# Nanobody variants against a ParB/Sulfiredoxin domain-containing protein

The target was a ParB/Sulfiredoxin domain-containing protein from the Microgenomates group.

Target sequence: MIQELPPIIQQVGFDFPFDFENDPKKIWLIELPVFKIPIGRLTWHLETPFWSSENGYYDLSPKQLLESPELSPYHYQKTITANLDYPIDYVFYKGRDKIIDGLHRLTKANILGMEKVLVREVPLKTLLRVIGSL

Starting nanobody (the binder), numbered sequentially: QVQLVESGGGLVQAGGSLRLSCAASGYTQDVLAYGWFRQAPGKEREGVAAMDLKRGTPLYADSVKGRFTISRDKGKNTVYLQMDSLKPEDTATYYCAAIFPGSPNFGYTQWGQGTQVTVSS

In silico complex, binder last:
């Protein structure tokens, strides 16, 4: 049974069942164009608690992690070792570009001051079909 | 309210080295990260190295990894960029910048005036 996302995540437009741990892997197998976009289209994610601390649940934003890395050594290590050659997957939904995979890459790119990031746009219909909502 | 002043730029031959300094003054207690950026004429500004201040982990752009080293002297509120094995394509104005907790979109909002680095063939 698919669990609903927390209200704070739904409020930013993830208002359908989505498993951030497993659903991105289903998208990796799809052939999609790779291109660059301005990082500013995605940086709103850096202030939203898409991550969990070791004893929390959707309680840790990338900004909070940089302010207090001890809250998640796991997410900190994944951020500093992220490989920026891999594109960030996003969907345009309800007026915003929403990351479905690559938040560690975005966070690293932002700290490095990159103005553009490598992405793939996942069409909404494709996303919903892959995660079983169609 | 941080003032950032770069120094140490100059003319150097390919294969040479330079060390850039960024002196930070004012309200430095809350800085989350320092970054070094460069901009050549007619090109976009690009980040080359960054250091978060909680853990001190250095991060590098691929174009400079292995050749440039970012470091910090806490006692002098100074961030350095050691540039080794310099190439003509490293020619640019180099800027120091800082991230604060209150920065919109968690971005670099405090910038120095820049220092020129010119690498001749």
């Amino acid at each position: 049974m698919i669990q609903e996302l927390p209200p704070i995540i739904q409020q930013v437009g993830f208002d359908f069942p989505f498993d951030f741990e497993n659903d991105p892997k289903k998208i990796w197998l799809i052939e999609l164009p790779v291109f660059k976009i301005p990082i500013g289209r995605l940086t709103w994610h850096l202030e939203t608690p898409f991550w969990s601390s070791e004893n929390g649940y959707y309680d840790l934003s990338p900004k909070q992690l940089l302010e207090s890395p001890e809250l998640s050594p796991y997410h900190y290590q994944k951020t500093i070792t992220a490989n920026l050659d891999y594109p960030i997957d996003y969907v345009f939904y309800k007026g915003r570009d929403k990351i479905i995979d690559g938040l560690h890459r975005l966070t690293k790119a932002n700290i490095l001051g990159m103005e553009k990031v490598l992405v793939r746009e996942v069409p909404l219909k494709t996303l919903l079909r892959v995660i079983g909502s169609l | 309210q941080v003032q950032l002043v770069e120094s140490g730029g100059g003319l150097v031959q390919a294969g040479g080295s330079l060390r850039l300094s960024c002196a930070a003054s004012g309200y430095t207690q809350d800085v989350l990260a320092y970054g070094w950026f460069r901009q050549a004429p007619g090109k976009e500004r690009e980040g080359v190295a960054a250091m978060d201040l909680k853990r001190g982990t250095p991060l590098y752009a691929d174009s400079v990894k292995g050749r440039f080293t970012i470091s910090r002297d806490k006692g002098k509120n100074t961030v350095y960029l050691q540039m080794d094995s310099l190439k003509p394509e490293d020619t640019a104005t180099y800027y120091c910048a800082a991230i604060f907790p209150g920065s919109p979109n968690f971005g670099y909002t405090q910038w120095g005036q820049g220092t020129q680095v010119t690498v001749s063939s």

All structures and binding effects here were predicted, not measured, and experiments might show otherwise.

Variant 1. After Pro101Ser and Tyr108Ile, both in CDR3, the binder showed a large loss in predicted affinity relative to the working design, initially the starting sequence. Pro101 had made a backbone hydrogen bond to target Lys63, while Tyr108 had hydrogen-bonded to the backbone of target Ile111 and rested against Ile111 and Gly113. The variant could not be placed reliably, and the two effects could not be separated.

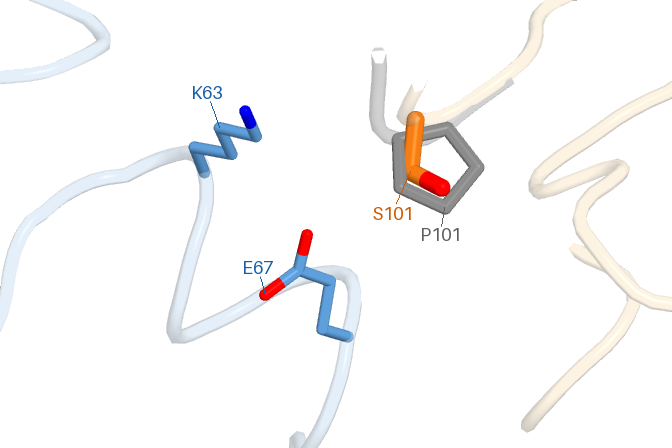
Pro101Ser, overlaid on the earlier pose near target Lys63 and Glu67, with the old side chain gray, the new one orange and target residues blue. Throughout, dashed lines are the polar contacts of just the one model drawn; the description keeps to bonds found in a majority of the models.

Variant 2. With Tyr108Phe alone, the predicted association deteriorated sharply, leaving no dependable binding arrangement. Phenylalanine keeps the ring but lacks the hydroxyl, suggesting that the hydrogen bond to the backbone of target Ile111 was an important anchor.

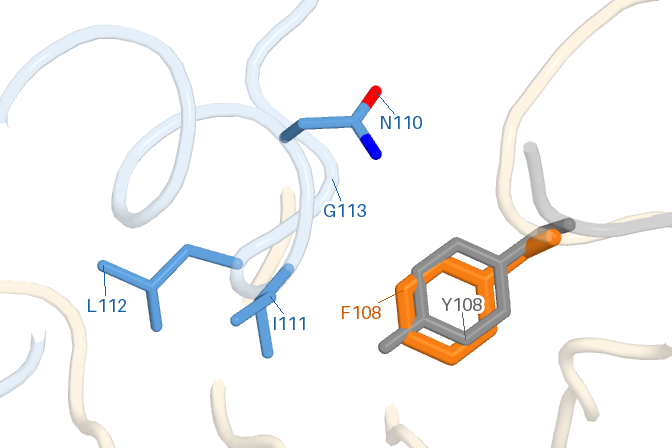
Tyr108Phe, overlaid on the earlier pose near target Asn110, Ile111, Leu112 and Gly113.

Variant 3. When Lys54Ala was introduced in CDR2, the modelled verdict was severe impairment. Lys54 had lain against target Glu67 and Pro69, and the variant's position was uncertain. Losing a long, positive side chain beside a glutamate may have mattered, at least in the starting design.

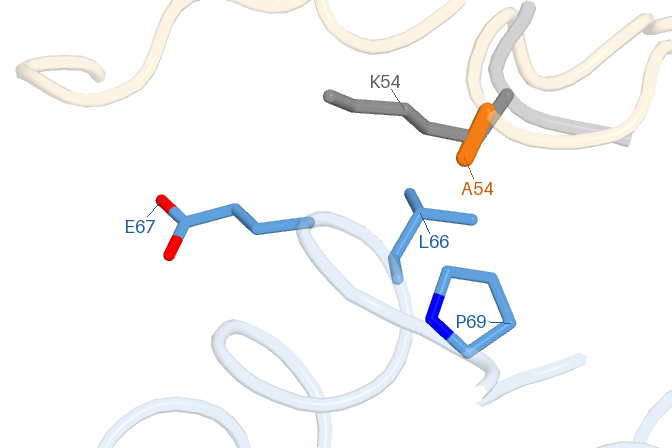
Lys54Ala beside target Leu66, Glu67 and Pro69.

Variant 4. Swapping in Asn105Leu in CDR3 left a much weaker binder by prediction. Asn105 had touched target Thr43, and no trustworthy complex emerged with leucine. A polar side chain may suit this spot near target Glu47, though the contacts did not explain so large a loss.

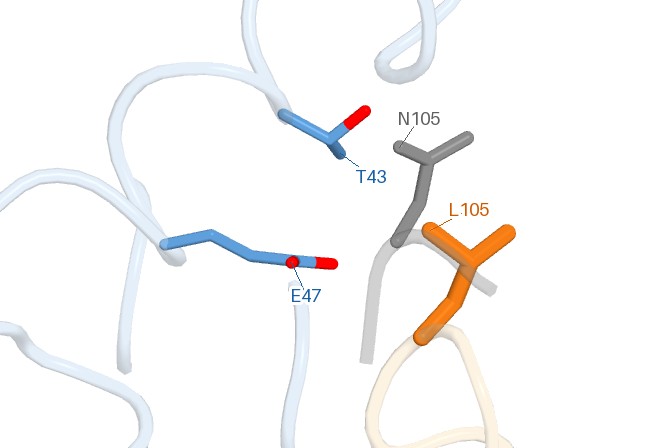
Asn105Leu beside target Thr43 and Glu47.

Variant 5. When Leu32Gly was introduced in CDR1, the computed complex was far weaker. Leu32 had leaned on target Glu67, whereas the variant had no well-defined placement. Glycine removes the side chain and loosens the backbone, and either change could have been costly.

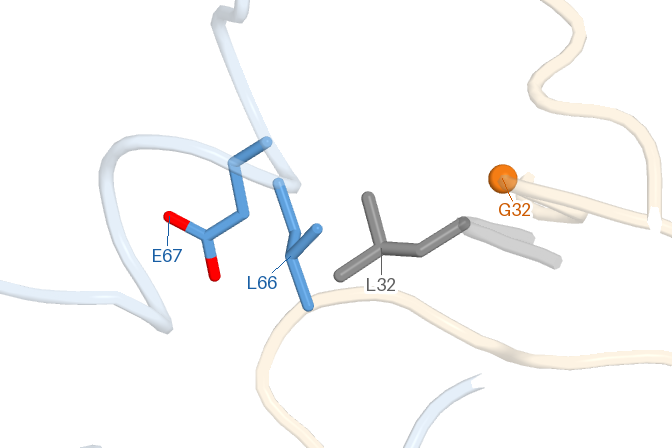
Leu32Gly beside target Leu66 and Glu67.

Variant 6. After Ser103Leu and Phe106Tyr in CDR3, predicted affinity fell steeply. Ser103 had only grazed target Glu47, while Phe106 had sat against target Lys63 and Leu66 and made a backbone hydrogen bond to Asn110. Both substitutions added bulk, so crowding was plausible, but the modelled complex was too uncertain to show it.

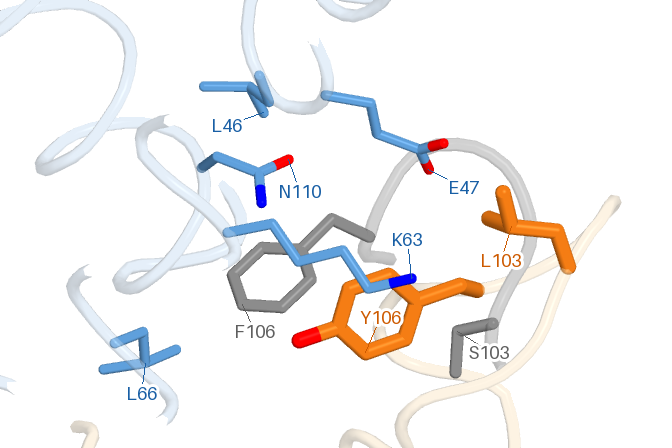
Ser103Leu and Phe106Tyr, overlaid on the earlier pose near target Leu46, Glu47, Lys63, Leu66 and Asn110.

Variant 7. With Pro101Ile and Tyr108Thr, the modelled association deteriorated greatly, and no credible arrangement was found. Threonine has a hydroxyl but is probably too short to reach the backbone of target Ile111 as tyrosine had. The effect of Pro101Ile, next to target Lys63, was not isolated.

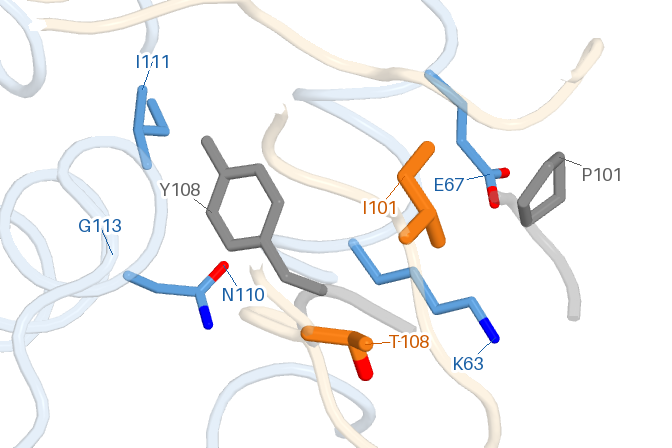
Pro101Ile and Tyr108Thr beside target Lys63, Glu67, Asn110, Ile111 and Gly113.

Variant 8. Once Arg55Leu in CDR2 and Pro101Ser were introduced, the predicted verdict was improvement, and this became the working design. Leu55 took over arginine's contacts with target Pro69 and Tyr76, ring surfaces that plausibly suit a nonpolar partner. Ser101 kept the backbone hydrogen bond to target Lys63. Neither substitution could be credited alone, but serine's acceptability here pointed to Tyr108Ile as the likelier problem in variant 1.

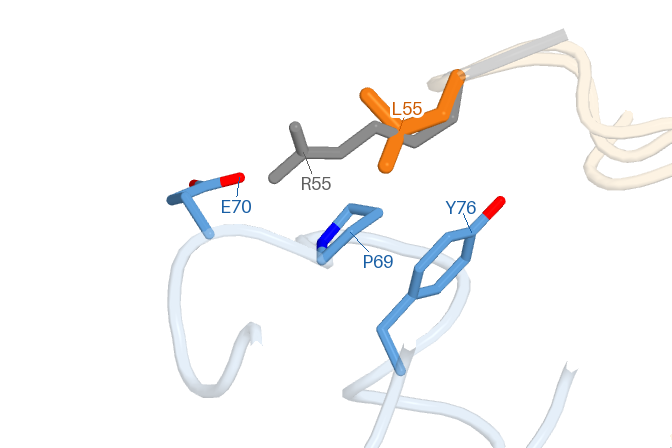
Arg55Leu beside target Pro69, Glu70 and Tyr76.

Variant 9. Swapping in Asp52Leu in CDR2 gave a stronger predicted binder, which became the working design. Asp52 had contacted target Leu66 and Tyr76 and hydrogen-bonded to the latter. Leucine gave up that bond, kept both contacts and also reached target Ile111, while binder Asn105 gained contact with target Thr43. Removing a charge from this largely hydrophobic patch probably outweighed the lost bond.

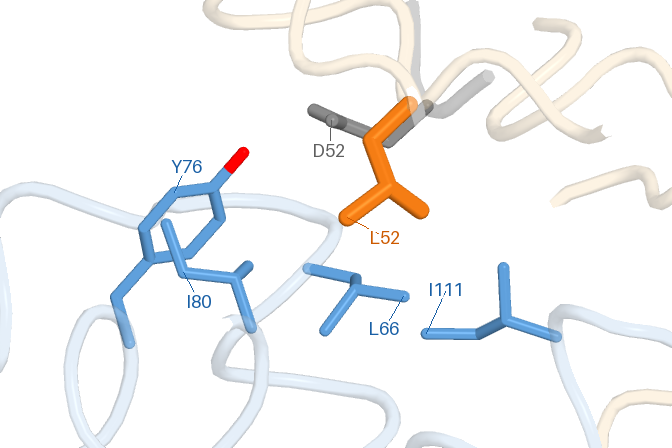
Asp52Leu among target Leu66, Tyr76, Ile80 and Ile111.

Variant 10. When Leu32Phe and Lys54His were introduced, the modelled complex was weaker. Phe32 met target Leu66 instead of Glu67, and His54 kept target Pro69 but also left Glu67. Binder Asn105 gained a backbone hydrogen bond to target Asn110, but binder Leu52, Phe106 and Tyr108 lost their packing against target Leu66, Leu46 and Ile111, respectively. The new rings may have disturbed the fit across the interface.

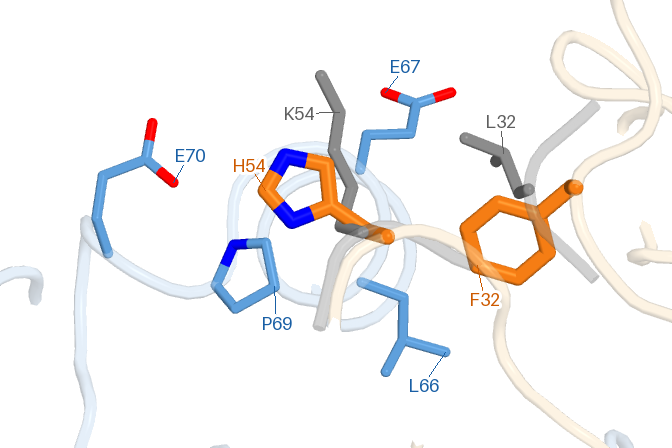
Leu32Phe and Lys54His beside target Leu66, Glu67, Pro69 and Glu70.

Variant 11. After Leu32Phe and Leu52Glu, the binder showed a loss in predicted affinity. Phe32 again moved from target Glu67 to Leu66. Glu52 hydrogen-bonded to target Tyr76 but lost leucine's contacts with Leu66 and Ile111. This fitted the idea that an acid was unwelcome at binder position 52, although Leu32Phe, shared with the previous variant, could also have been responsible.

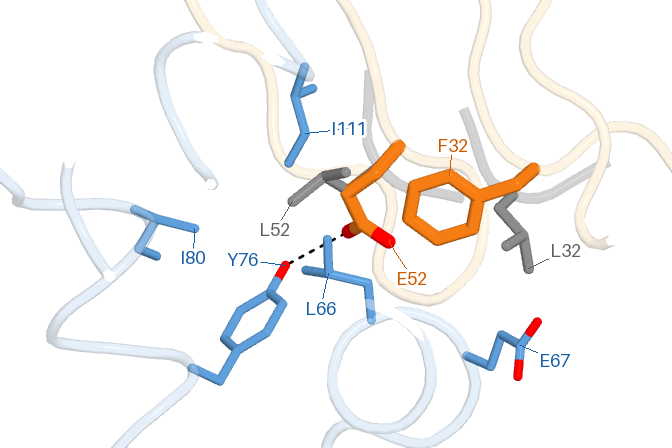
Leu32Phe and Leu52Glu beside target Leu66, Glu67, Tyr76, Ile80 and Ile111.

Variant 12. With Leu32Val and the CDR2 substitution Leu59Met, the predicted association held, and the working design stayed unchanged. Val32 traded target Glu67 for Leu66, while Met59 kept target Lys108, Ile111 and Leu112 but lost Ile80. Binder Ser101 gained a hydrogen bond to target Glu67, and binder Asn105 left target Thr43. These conservative substitutions seemed to balance small gains against small losses.

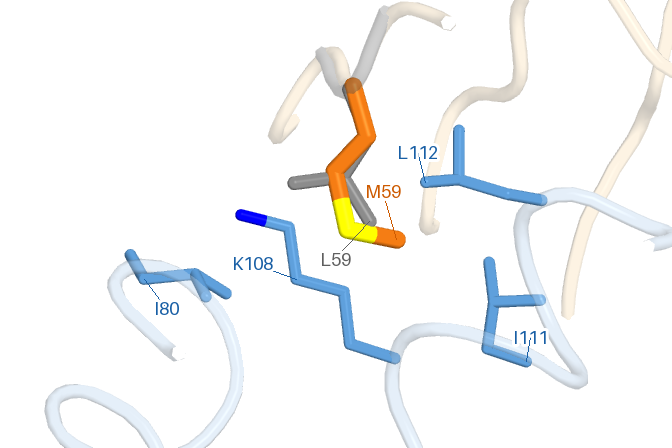
Leu59Met beside target Ile80, Lys108, Ile111 and Leu112.

Variant 13. Once Ala33Val in CDR1 and Leu53Thr in CDR2 were introduced, the computed verdict was improvement, and both entered the working design. Neither position had made steady contact with the target. Val33 now brushed target Leu66 and Ile111, Thr53 still made no lasting contact, and binder Asn105 lost target Thr43. Valine may have helped fill the hydrophobic patch, but the contacts did not clearly explain the gain.

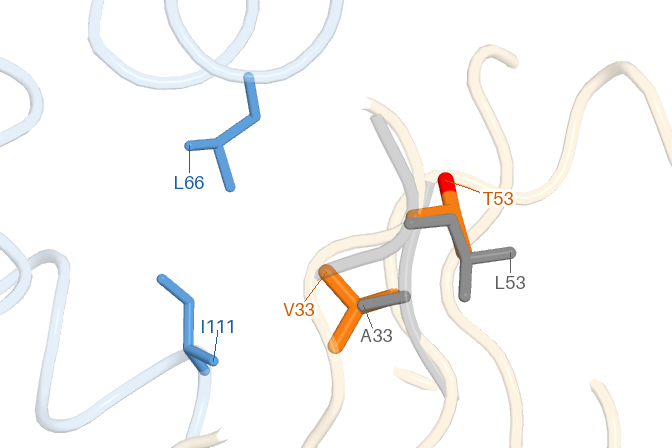
Ala33Val and Leu53Thr, with target Leu66 and Ile111.

Variant 14. Swapping in Val33Ile and Leu55Phe left predicted binding about level with the working design, and neither was kept. Ile33 settled more fully against target Ile111, and Phe55 added target Glu70 to Pro69 and Tyr76. However, binder Leu52 lost target Leu66, so the extra bulk apparently redistributed contact without a net benefit.

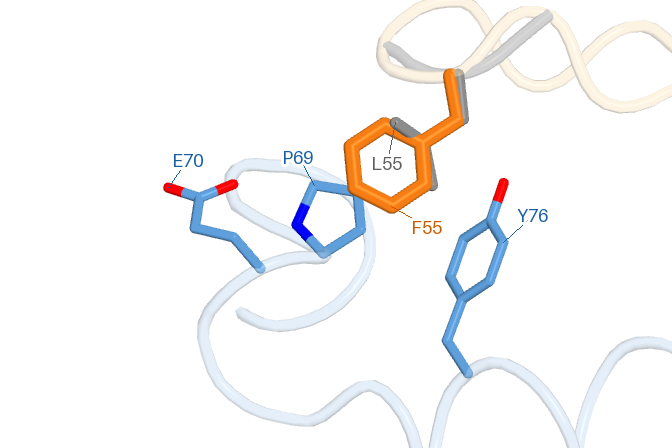
Leu55Phe beside target Pro69, Glu70 and Tyr76.

Variant 15. When Lys54Ala and Phe106Gly were introduced, the modelled complex was about as tight as before, and neither was kept. Ala54 retained target Pro69 but lost Glu67. Gly106 kept the backbone hydrogen bond to target Asn110, losing the one to Glu47 and the ring's contacts with Leu46, Lys63 and Leu66. Possibly in compensation, binder Ser103 gained a backbone hydrogen bond to target Lys63, binder Asn105 regained target Thr43, and binder Asp62 no longer sat near the like-charged target Asp85. The contrast with variant 3 suggested that the need for Lys54 depended on the rest of the binder.

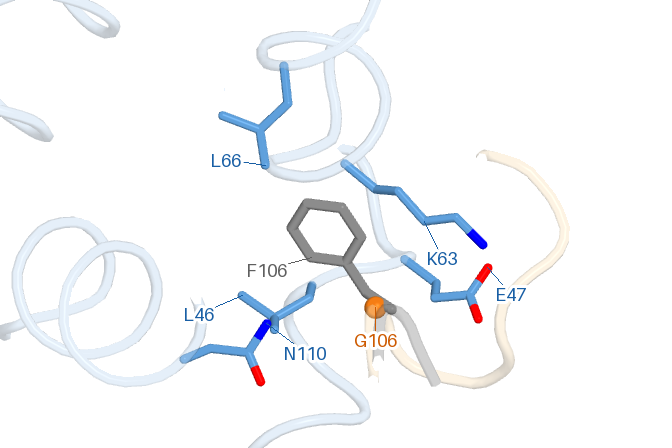
Phe106Gly beside target Leu46, Glu47, Lys63, Leu66 and Asn110.

Variant 16. After Leu52Thr and Ser101Leu, predicted affinity was on a par with the working design, which was retained. Thr52 kept target Leu66 and replaced packing against Tyr76 with a hydrogen bond. It lost target Ile111, which binder Val33 now met more closely. Leu101 preserved the backbone hydrogen bond to target Lys63 and added contact with Glu67. Binder position 52 thus appeared to tolerate a polar residue if it was uncharged.

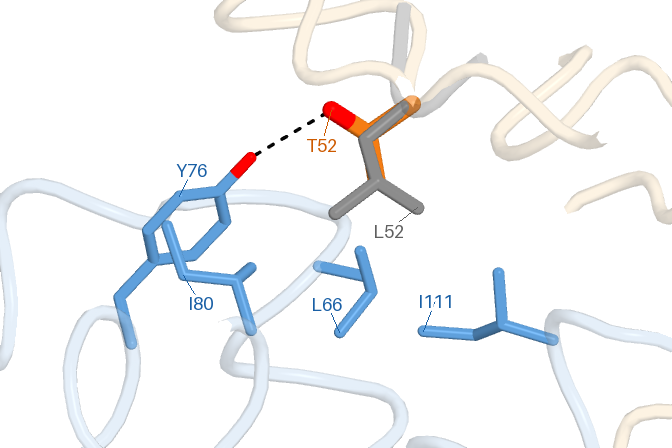
Leu52Thr among target Leu66, Tyr76, Ile80 and Ile111.

The best design overall was variant 13, carrying Ala33Val, Asp52Leu, Leu53Thr, Arg55Leu and Pro101Ser. It was predicted to bind far better than the start, with a confidently modelled interface.

Final sequence: QVQLVESGGGLVQAGGSLRLSCAASGYTQDVLVYGWFRQAPGKEREGVAAMLTKLGTPLYADSVKGRFTISRDKGKNTVYLQMDSLKPEDTATYYCAAIFSGSPNFGYTQWGQGTQVTVSS

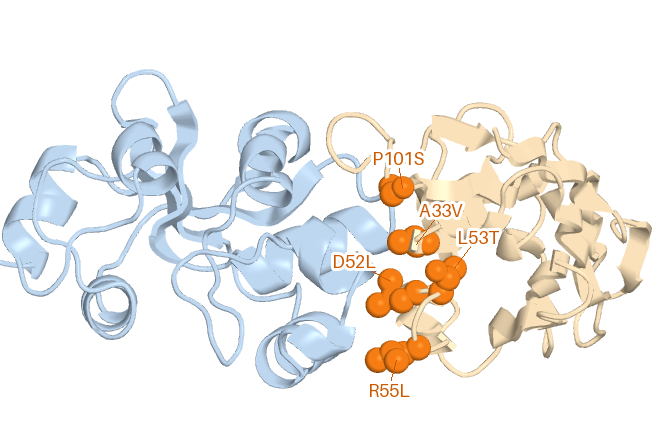
The whole final complex, with the target pale blue, the binder pale orange and side chains that differ from the start as orange spheres.

The predictions favored nonpolar coverage of the target's helical surface. Binder Leu52 covered target Leu66, Tyr76 and Ile111, binder Leu55 covered target Pro69 and Tyr76, and binder Leu59 covered target Ile80, Lys108, Ile111 and Leu112. Medium-sized hydrophobic side chains appeared sufficient there and at binder positions 32 and 33.

Among polar contacts, they most clearly favored binder Tyr108, bonded to the backbone of target Ile111. Binder Thr57 also hydrogen-bonded to target Tyr76, though it was never varied. Binder positions 101 and 106 made backbone hydrogen bonds to target Lys63 and Asn110, and these survived quite different side chains. Binder Lys54 and Phe106 were worth keeping by default, but were not indispensable.

The predictions argued against replacing binder Tyr108, against an acid at 52, and against glycine at 32 or leucine at 105. From paired substitutions only, they also cautioned against phenylalanine at 32 and against enlarging 103 and 106 together.